# Designing a minibinder against valyl-tRNA synthetase

The binder covers a patch of loops and short helical stretches on valyl-tRNA synthetase from Thermus thermophilus. The patch includes a cluster of arginines beside a phenylalanine, a segment bearing histidine, proline and tyrosine, and the start of the target chain shown here.

Target sequence: MTPGKLYTLRYEVEGGGFIEIATVRPETVFADQAIAVHPEDERYRHLLGKRARIPLTEVWIPILADPAVEKDFGTGALKVTPAHDPLDYEIGERHGLKPVSVINLEGRMEGERVPEALRGLDRFEARRKAVELFREAGHLVKEEDYT

Starting binder, a helical design of 94 residues: SEEEVEEEVREILAEIEEIVKKIDDKFLGMFIYNVEDVLHELGLDKEFRKRLREKGYKSPEIRAEFIKVLYSLDKEDLKEILEEVREVAKEFER

Folding the sequences together gives this model.
């Protein structure tokens, strides 16, 4: 079995700058409802209360604090995708975030949050294509093998 | 021995099935979505989705077809599935 990939993406932050997020599932970024950081993480404290833009979209999501975030893991900033991850579901419940799915029961990309170029694609084809689009638009910081 | 390998394969499949059986229906789709990455790495994701299209997307069918798609795997690949299933399932214990 080949190793998977870990993608580090940058999201634009309200007022300038960006925040970096590491994910193994870049096709799910379009379902993000928030970015969560640990309340004691000094790297990100100044961003609390601001919003970040989901790459390739015009959707802005809150940057919030949640103690469930592991600040020493990845970038220490967690994309919260309640419809697609069980820990994120719990975080979403605590913060009143609505689960929004972007992958339908057939495993295809669906919904208005999904960039038009990716709609209807198999989720793994969309993963490959989304990474290309992120790279071309300057949102891909790095891509590395991950196990 | 071949007999030991066959028994071990049966035990691994049984454990995977027990774990999947315990996932609440409410979270089954999310659980499957998370383990599908390892199916994809093993080349089984398209076959799994094809089975669901043919059998249906209700919880019993999702559970059954997930297990059935694993029957073609050897012991080492099944161990990898089991490890992923165990890891993902920990996130669903509440």
């Amino acid at each position: 079995m080949t190793p998977g990939k870990l993608y580090t993406l940058r999201y634009e932050v309200e007022g300038g700058g960006f925040i970096e997020i590491a994910t193994v599932r870049p096709e799910t970024v379009f379902a993000d409802q928030a970015i969560a950081v640990h309340p004691e993480d000094e790297r990100y404290r100044h961003l609390l209360g601001k919003r970040a833009r989901i790459p390739l979209t015009e959707v802005w999501i809150p940057i919030l604090a949640d103690p469930a975030v592991e600040k020493d893991f990845g970038t220490g900033a967690l994309k919260v995708t309640p419809a697609h991850d069980p820990l994120d579901y719990e975080i979403g419940e605590r913060h009143g975030l609505k689960p929004v799915s972007v992958i339908n029961l057939e495993g295809r990309m669906e919904g208005e949050r999904v960039p038009e170029a990716l709609r209807g694609l198999d989720r793994f084809e969309a993963r490959r294509k989304a990474v290309e689009l992120f790279r071309e638009a300057g949102h891909l910081v790095k891509e590395e093998d991950y196990t | 021995s071949e007999e030991e390998v066959e028994e071990e394969v049966r035990e691994i499949l049984a454990e995977i099935e027990e774990i999947v059986k315990k996932i609440d229906d409410k979270f089954l789709g999310m659980f499957i979505y998370n383990v599908e990455d390892v199916l994809h790495e093993l080349g089984l994701d398209k076959e799994f989705r094809k089975r669901l299209r043919e059998k249906g997307y209700k919880s019993p069918e999702i559970r059954a077809e997930f297990i059935k798609v694993l029957y073609s795997l050897d012991k080492e690949d099944l161990k990898e599935i089991l490890e992923e299933v165990r890891e993902v399932a920990k996130e669903f214990e509440r």

At the outset, the binder's second helix runs from target P86 and Y89, past H84, to R25, R123, F124 and R127. Its third helix lies by target L105 to G107 and D122, and its fifth reaches target M1 and P86. All structures and binding outcomes here are computational predictions, with no experimental measurement behind them. Each variant carries mutations in the parent sequence, meaning the best binder so far.

1. What do Y to Q at position 33, R to I at position 49 and E to D at position 80 do to the strength of the complex? They are predicted to weaken it greatly. Binder Y33, in the second helix, lies against target R25, T28, H84 and I103 and hydrogen bonds to R123, whereas glutamine only grazes the area. In the third helix, I49 gives up arginine's hydrogen bond to the target L105 backbone, and in the fifth, D80 loses target M1. The binder also shifts position. No single mutation can be blamed, and none is kept.

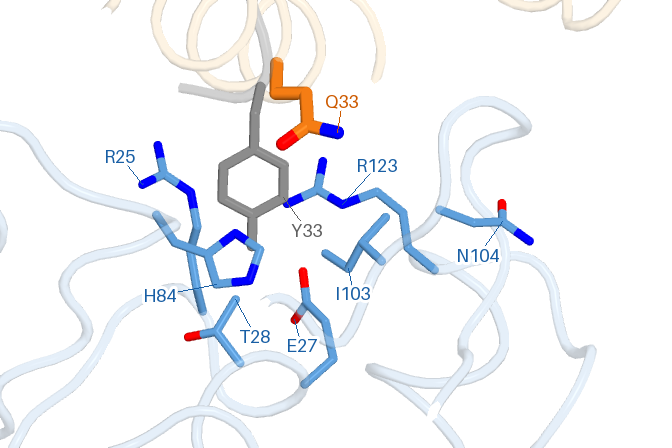
Y to Q at position 33 near target R25, H84, I103 and R123, with the old side chain gray, the new one orange and target residues blue. Dashes in these pictures mark polar contacts in a single prediction; the text counts only contacts that most of the models share.

2. True or false: a variant with D to Y at position 37 would outperform the parent sequence in binding the target. False, it is expected to do far worse. Binder D37, in the second helix, forms salt bridges with target R25 and R127. Tyrosine rests against both and hydrogen bonds to target E27 and R123, but it carries no charge. The arginine cluster seems to favor a compact acid over a larger neutral group.

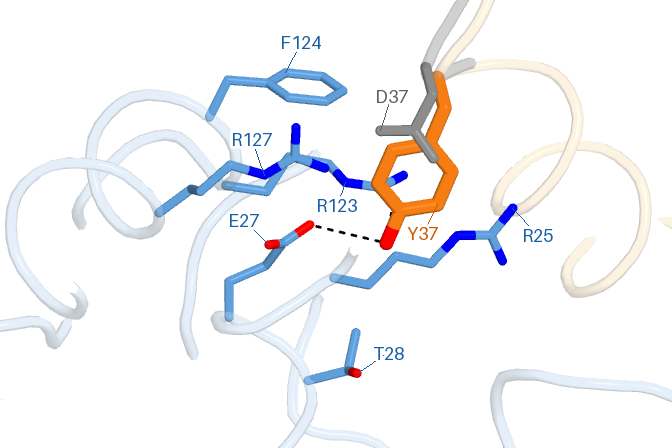
D to Y at position 37, with target R25, E27, R123, F124 and R127.

3. Is the combination of E to P at position 36, Y to F at position 57 and F to L at position 92 neutral as far as binding goes? No, it is predicted to be highly detrimental. In the parent sequence, E36 forms a salt bridge with target R123, loop residue Y57 touches target L105, and F92 in the fifth helix meets target P86. The variant cannot be placed reliably on the target, so its contacts are unknown. Proline removes the charge and may distort the second helix, though its effect is not isolated.

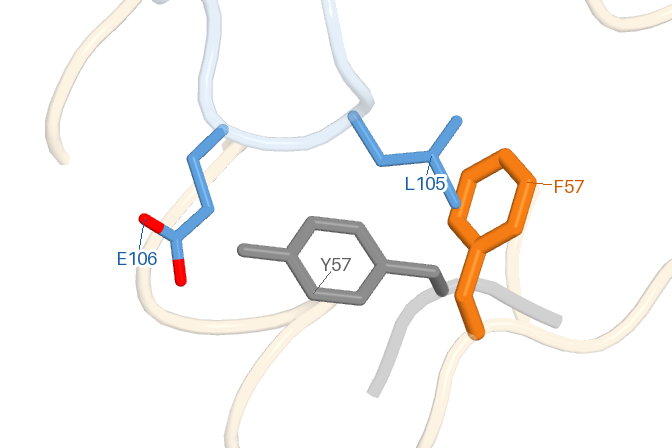
Y to F at position 57, with target L105 and E106.

4. How do N to Y at position 34 and Y to V at position 57 affect the strength of the complex? They weaken it in the prediction. Binder N34, in the second helix, hydrogen bonds to target R25 and the H84 backbone, while tyrosine leans on R25 and bonds to target D85. The smaller V57 has no lasting hold on target L105. Either change could be responsible, and the starting binder remains the parent sequence.

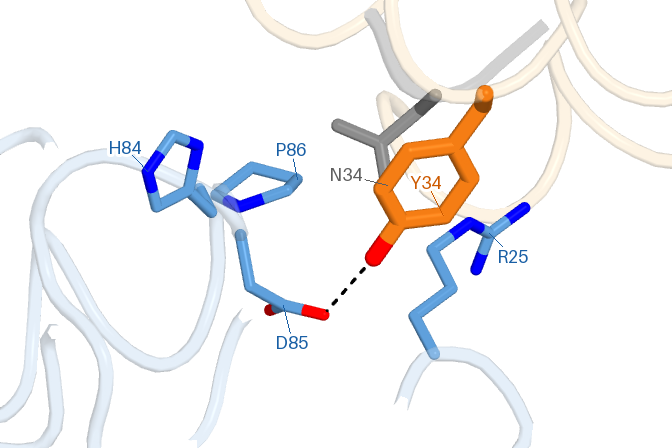
N to Y at position 34, with target R25, H84, D85 and P86.

5. True or false: E to K at position 91 would give better binding than the parent sequence. True, predicted binding improves, and K91 is carried forward. This fifth-helix residue touches target P86 whichever charge it bears. Elsewhere, binder E41 and E80 pick up target T2, and binder Y33 trades its side-chain hydrogen bond with target R123 for one to the I103 backbone. The contact at position 91 does not itself explain the gain.

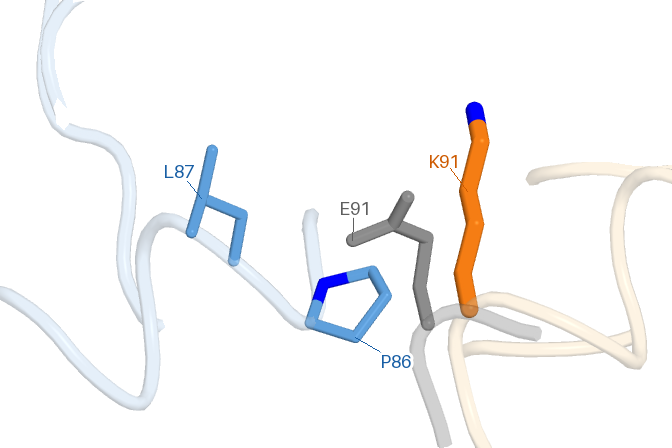
E to K at position 91, with target P86 and L87.

6. Is E to K at position 36, together with E to D at position 83, neutral for binding? No, computed binding falls sharply, and the model finds no dependable bound arrangement. Binder E83, in the fifth helix, has no stable target contact in the parent sequence, whereas E36 pairs with target R123. A positive charge facing that arginine is the likelier cause, although the two mutations are not separated.

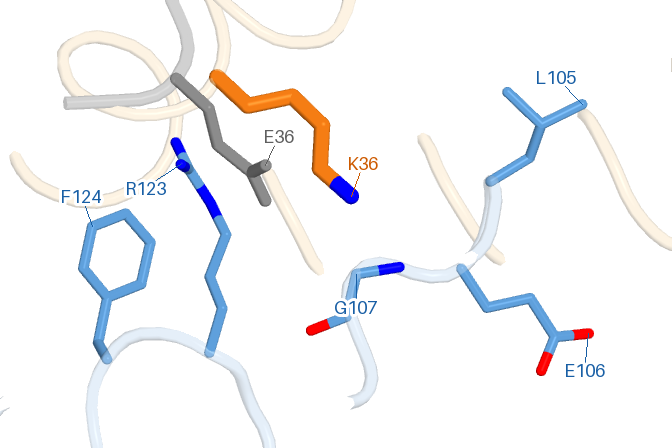
E to K at position 36, with target E106, R123 and F124.

7. What does E to R at position 36 do to the strength of the complex? It weakens the modelled complex severely. Binder R36 finds a salt bridge with target D122, but it replaces the attraction to target R123 with a like charge and no longer rests on F124. Because this mutation stands alone, it is the clearest sign that this position favors an acid.

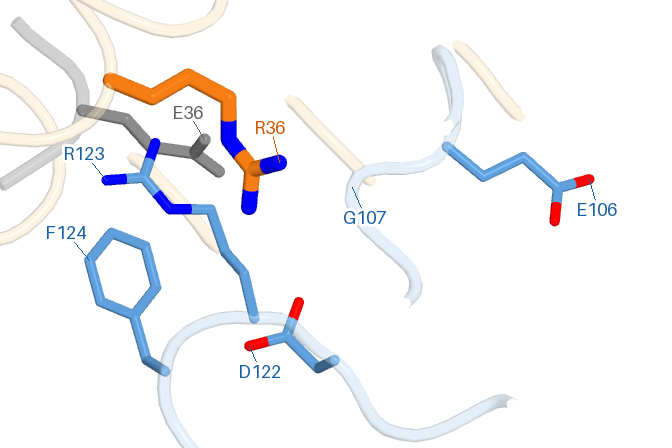
E to R at position 36, with target D122, R123 and F124.

8. True or false: a variant with M to K at position 30 and E to S at position 36 would outperform the parent sequence. False, it is predicted to bind much more poorly, and its placement is too uncertain to read. Binder M30, in the second helix, normally lies along target A83 to P86, where a charged lysine may be costly to bury. Serine at 36 cannot form the salt bridge to target R123. Both changes may contribute.

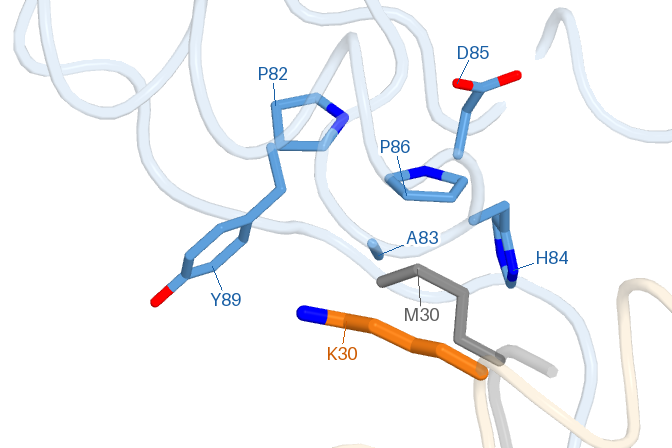
M to K at position 30, with target P82 to P86 and Y89.

9. Are E to Y at position 41 and D to F at position 45 together a neutral change? No, they are predicted to benefit binding, and both enter the parent sequence. In the second helix, binder E41 touches target T2, and tyrosine extends that contact to P3. In the third, binder D45 sits near the like-charged target D122, whereas phenylalanine settles against D122, R123 and F124. Reduced repulsion and broader packing are plausible reasons, with the credit belonging to the pair.

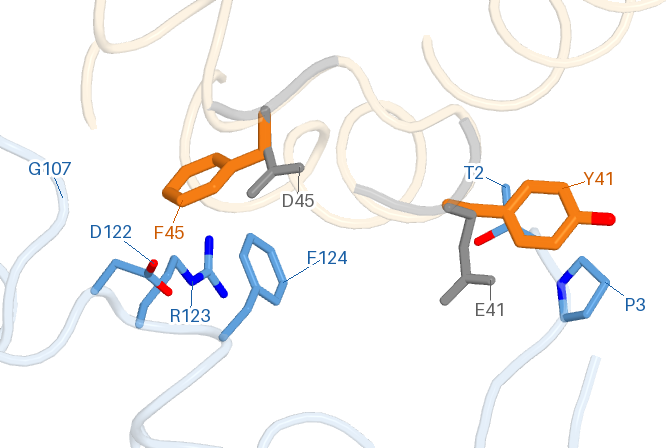
D to F at position 45 and E to Y at position 41, with target T2, P3, D122, R123 and F124.

10. What happens to the complex with Y to M at position 33, D to E at position 37 and K to N at position 91? Its computed strength drops steeply. Binder M33 still touches target H84 and I103 but lacks the hydroxyl for bonding to the I103 backbone. The longer E37 keeps target R127, switches from R25 to R123, and approaches the like-charged target E27. Binder N91 only brushes target P86. Side-chain length may matter at 37, but the three effects cannot be untangled.

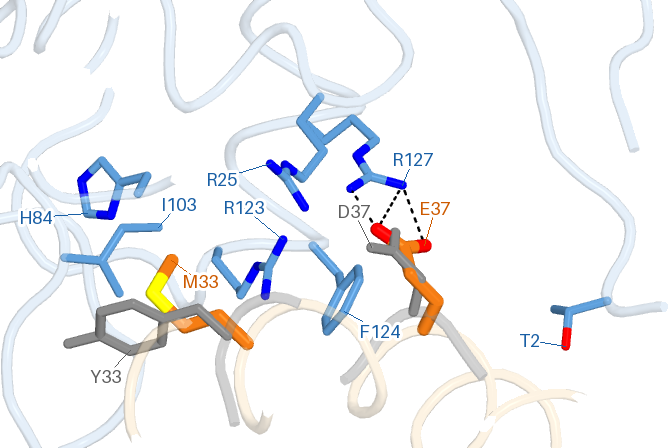
Y to M at position 33 and D to E at position 37, with target R25, H84, I103, R123 and R127.

11. True or false: R to E at position 10, G to D at position 29 and N to M at position 34 would together beat the parent sequence. True, binding is expected to improve, and all three are kept. Binder M34 retains the backbone hydrogen bond to target R25 and exchanges asparagine's bond to H84 for packing against R25 and P86, which may suit a flexible nonpolar chain. Nearby, binder D29 makes a glancing contact with target L105 that glycine lacks. Position 10, in the first helix, stays off the target. M34 changes the contacts most, but its share of the gain is unknown.

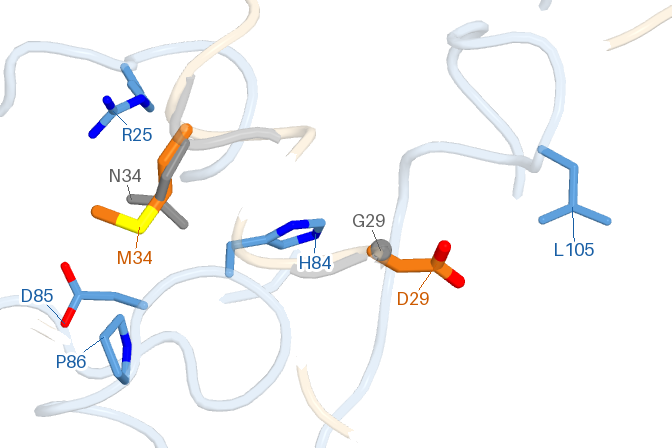
N to M at position 34 and G to D at position 29, with target R25, H84, P86 and L105.

12. Is K to F at position 26 a neutral change as far as binding goes? No, the prediction is a large loss. Binder K26, in the second helix, hydrogen bonds to target Y89, while phenylalanine simply lies against it. Binder E83 also loses a hydrogen bond to the target M1 backbone. Lysine's charge or flexibility may matter, but these modest contact changes do not fully explain the drop.

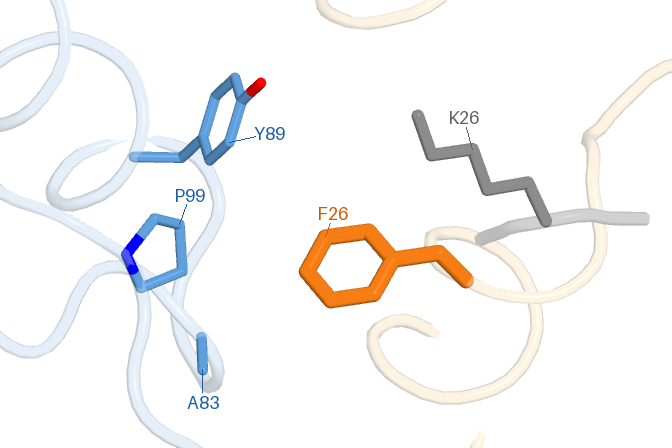
K to F at position 26, with the old binder laid onto the new pose, beside target A83, Y89 and P99.

13. What does Y to K at position 71 do to the strength of the complex? Nothing notable is predicted, so the parent sequence stands. Neither side chain at this fourth-helix position engages the target. The bond from binder E83 to target M1 disappears again, which suggests that it contributes little.

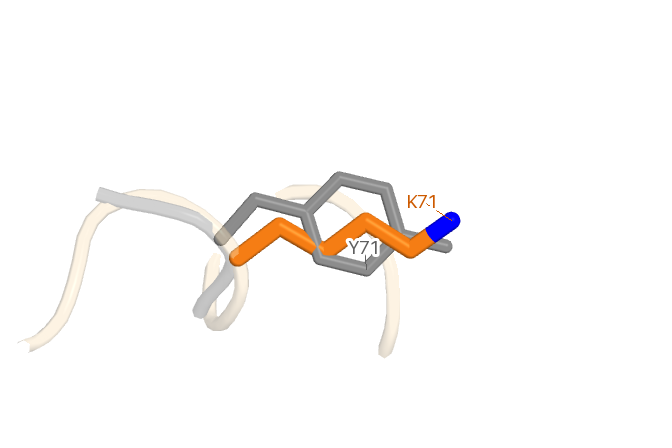
Y to K at position 71, with no target residue near enough to draw.

14. True or false: a variant with M to I at position 30 would outperform the parent sequence. False, the two roughly tie in predicted binding, and M30 stays. Isoleucine keeps target A83, H84 and D85 while letting go of P86, so another hydrophobic residue appears acceptable here. The hydrogen bond from binder K26 to target Y89 is also lost, making that bond alone an unlikely explanation for variant 12.

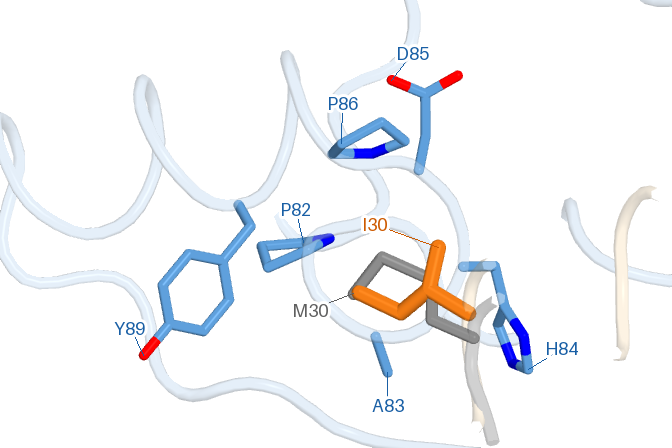
M to I at position 30, with target A83, H84, D85 and P86.

15. Are P to E at position 60 and K to E at position 68 together neutral for binding? Yes, computed binding is about the same, and neither is adopted. Both lie in the binder's fourth helix and make no persistent target contact before or after, which probably explains the tolerance.

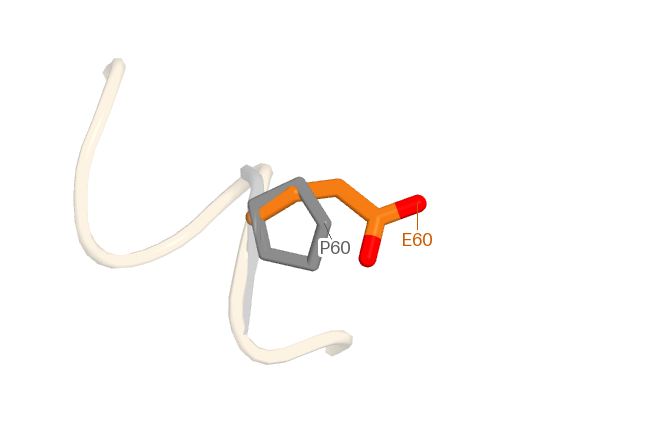
P to E at position 60, with no target residue near enough to draw.

The best design overall is variant 11, which is predicted to bind far better than the starting binder and has a confidently modelled interface. It carries the new residues E10, D29, M34, Y41, F45 and K91.

Final sequence: SEEEVEEEVEEILAEIEEIVKKIDDKFLDMFIYMVEDVLHYLGLFKEFRKRLREKGYKSPEIRAEFIKVLYSLDKEDLKEILEEVREVAKKFER

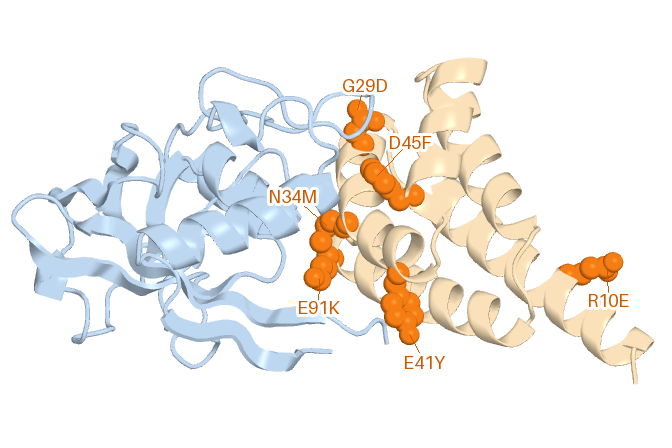
The whole final complex, with the target pale blue, the binder pale orange and side chains that differ from the start as orange spheres.

The predictions favor a binder whose second helix carries most of the interface and presents acids to the target's arginines: glutamate at 36 for R123, and aspartate at 37 for R25 and R127. Around these they favor nonpolar and aromatic side chains, including methionine or isoleucine at 30 against target A83 to D85. Combined mutations also support tyrosine at 33 by target H84 and I103, methionine at 34 by R25 and P86, tyrosine at 41 by T2 and P3, and phenylalanine at 45 by D122 to F124. Binder R49 and Y57, which meet target L105, look worth keeping on similarly shared evidence. Lysine is preferred at binder positions 26 and 91, for less clear reasons.

The fourth-helix mutations tried offer no predicted gain. The changes to avoid are removing or reversing the charge at 36, putting tyrosine in place of the acid at 37, and replacing the lysine at 26 with phenylalanine.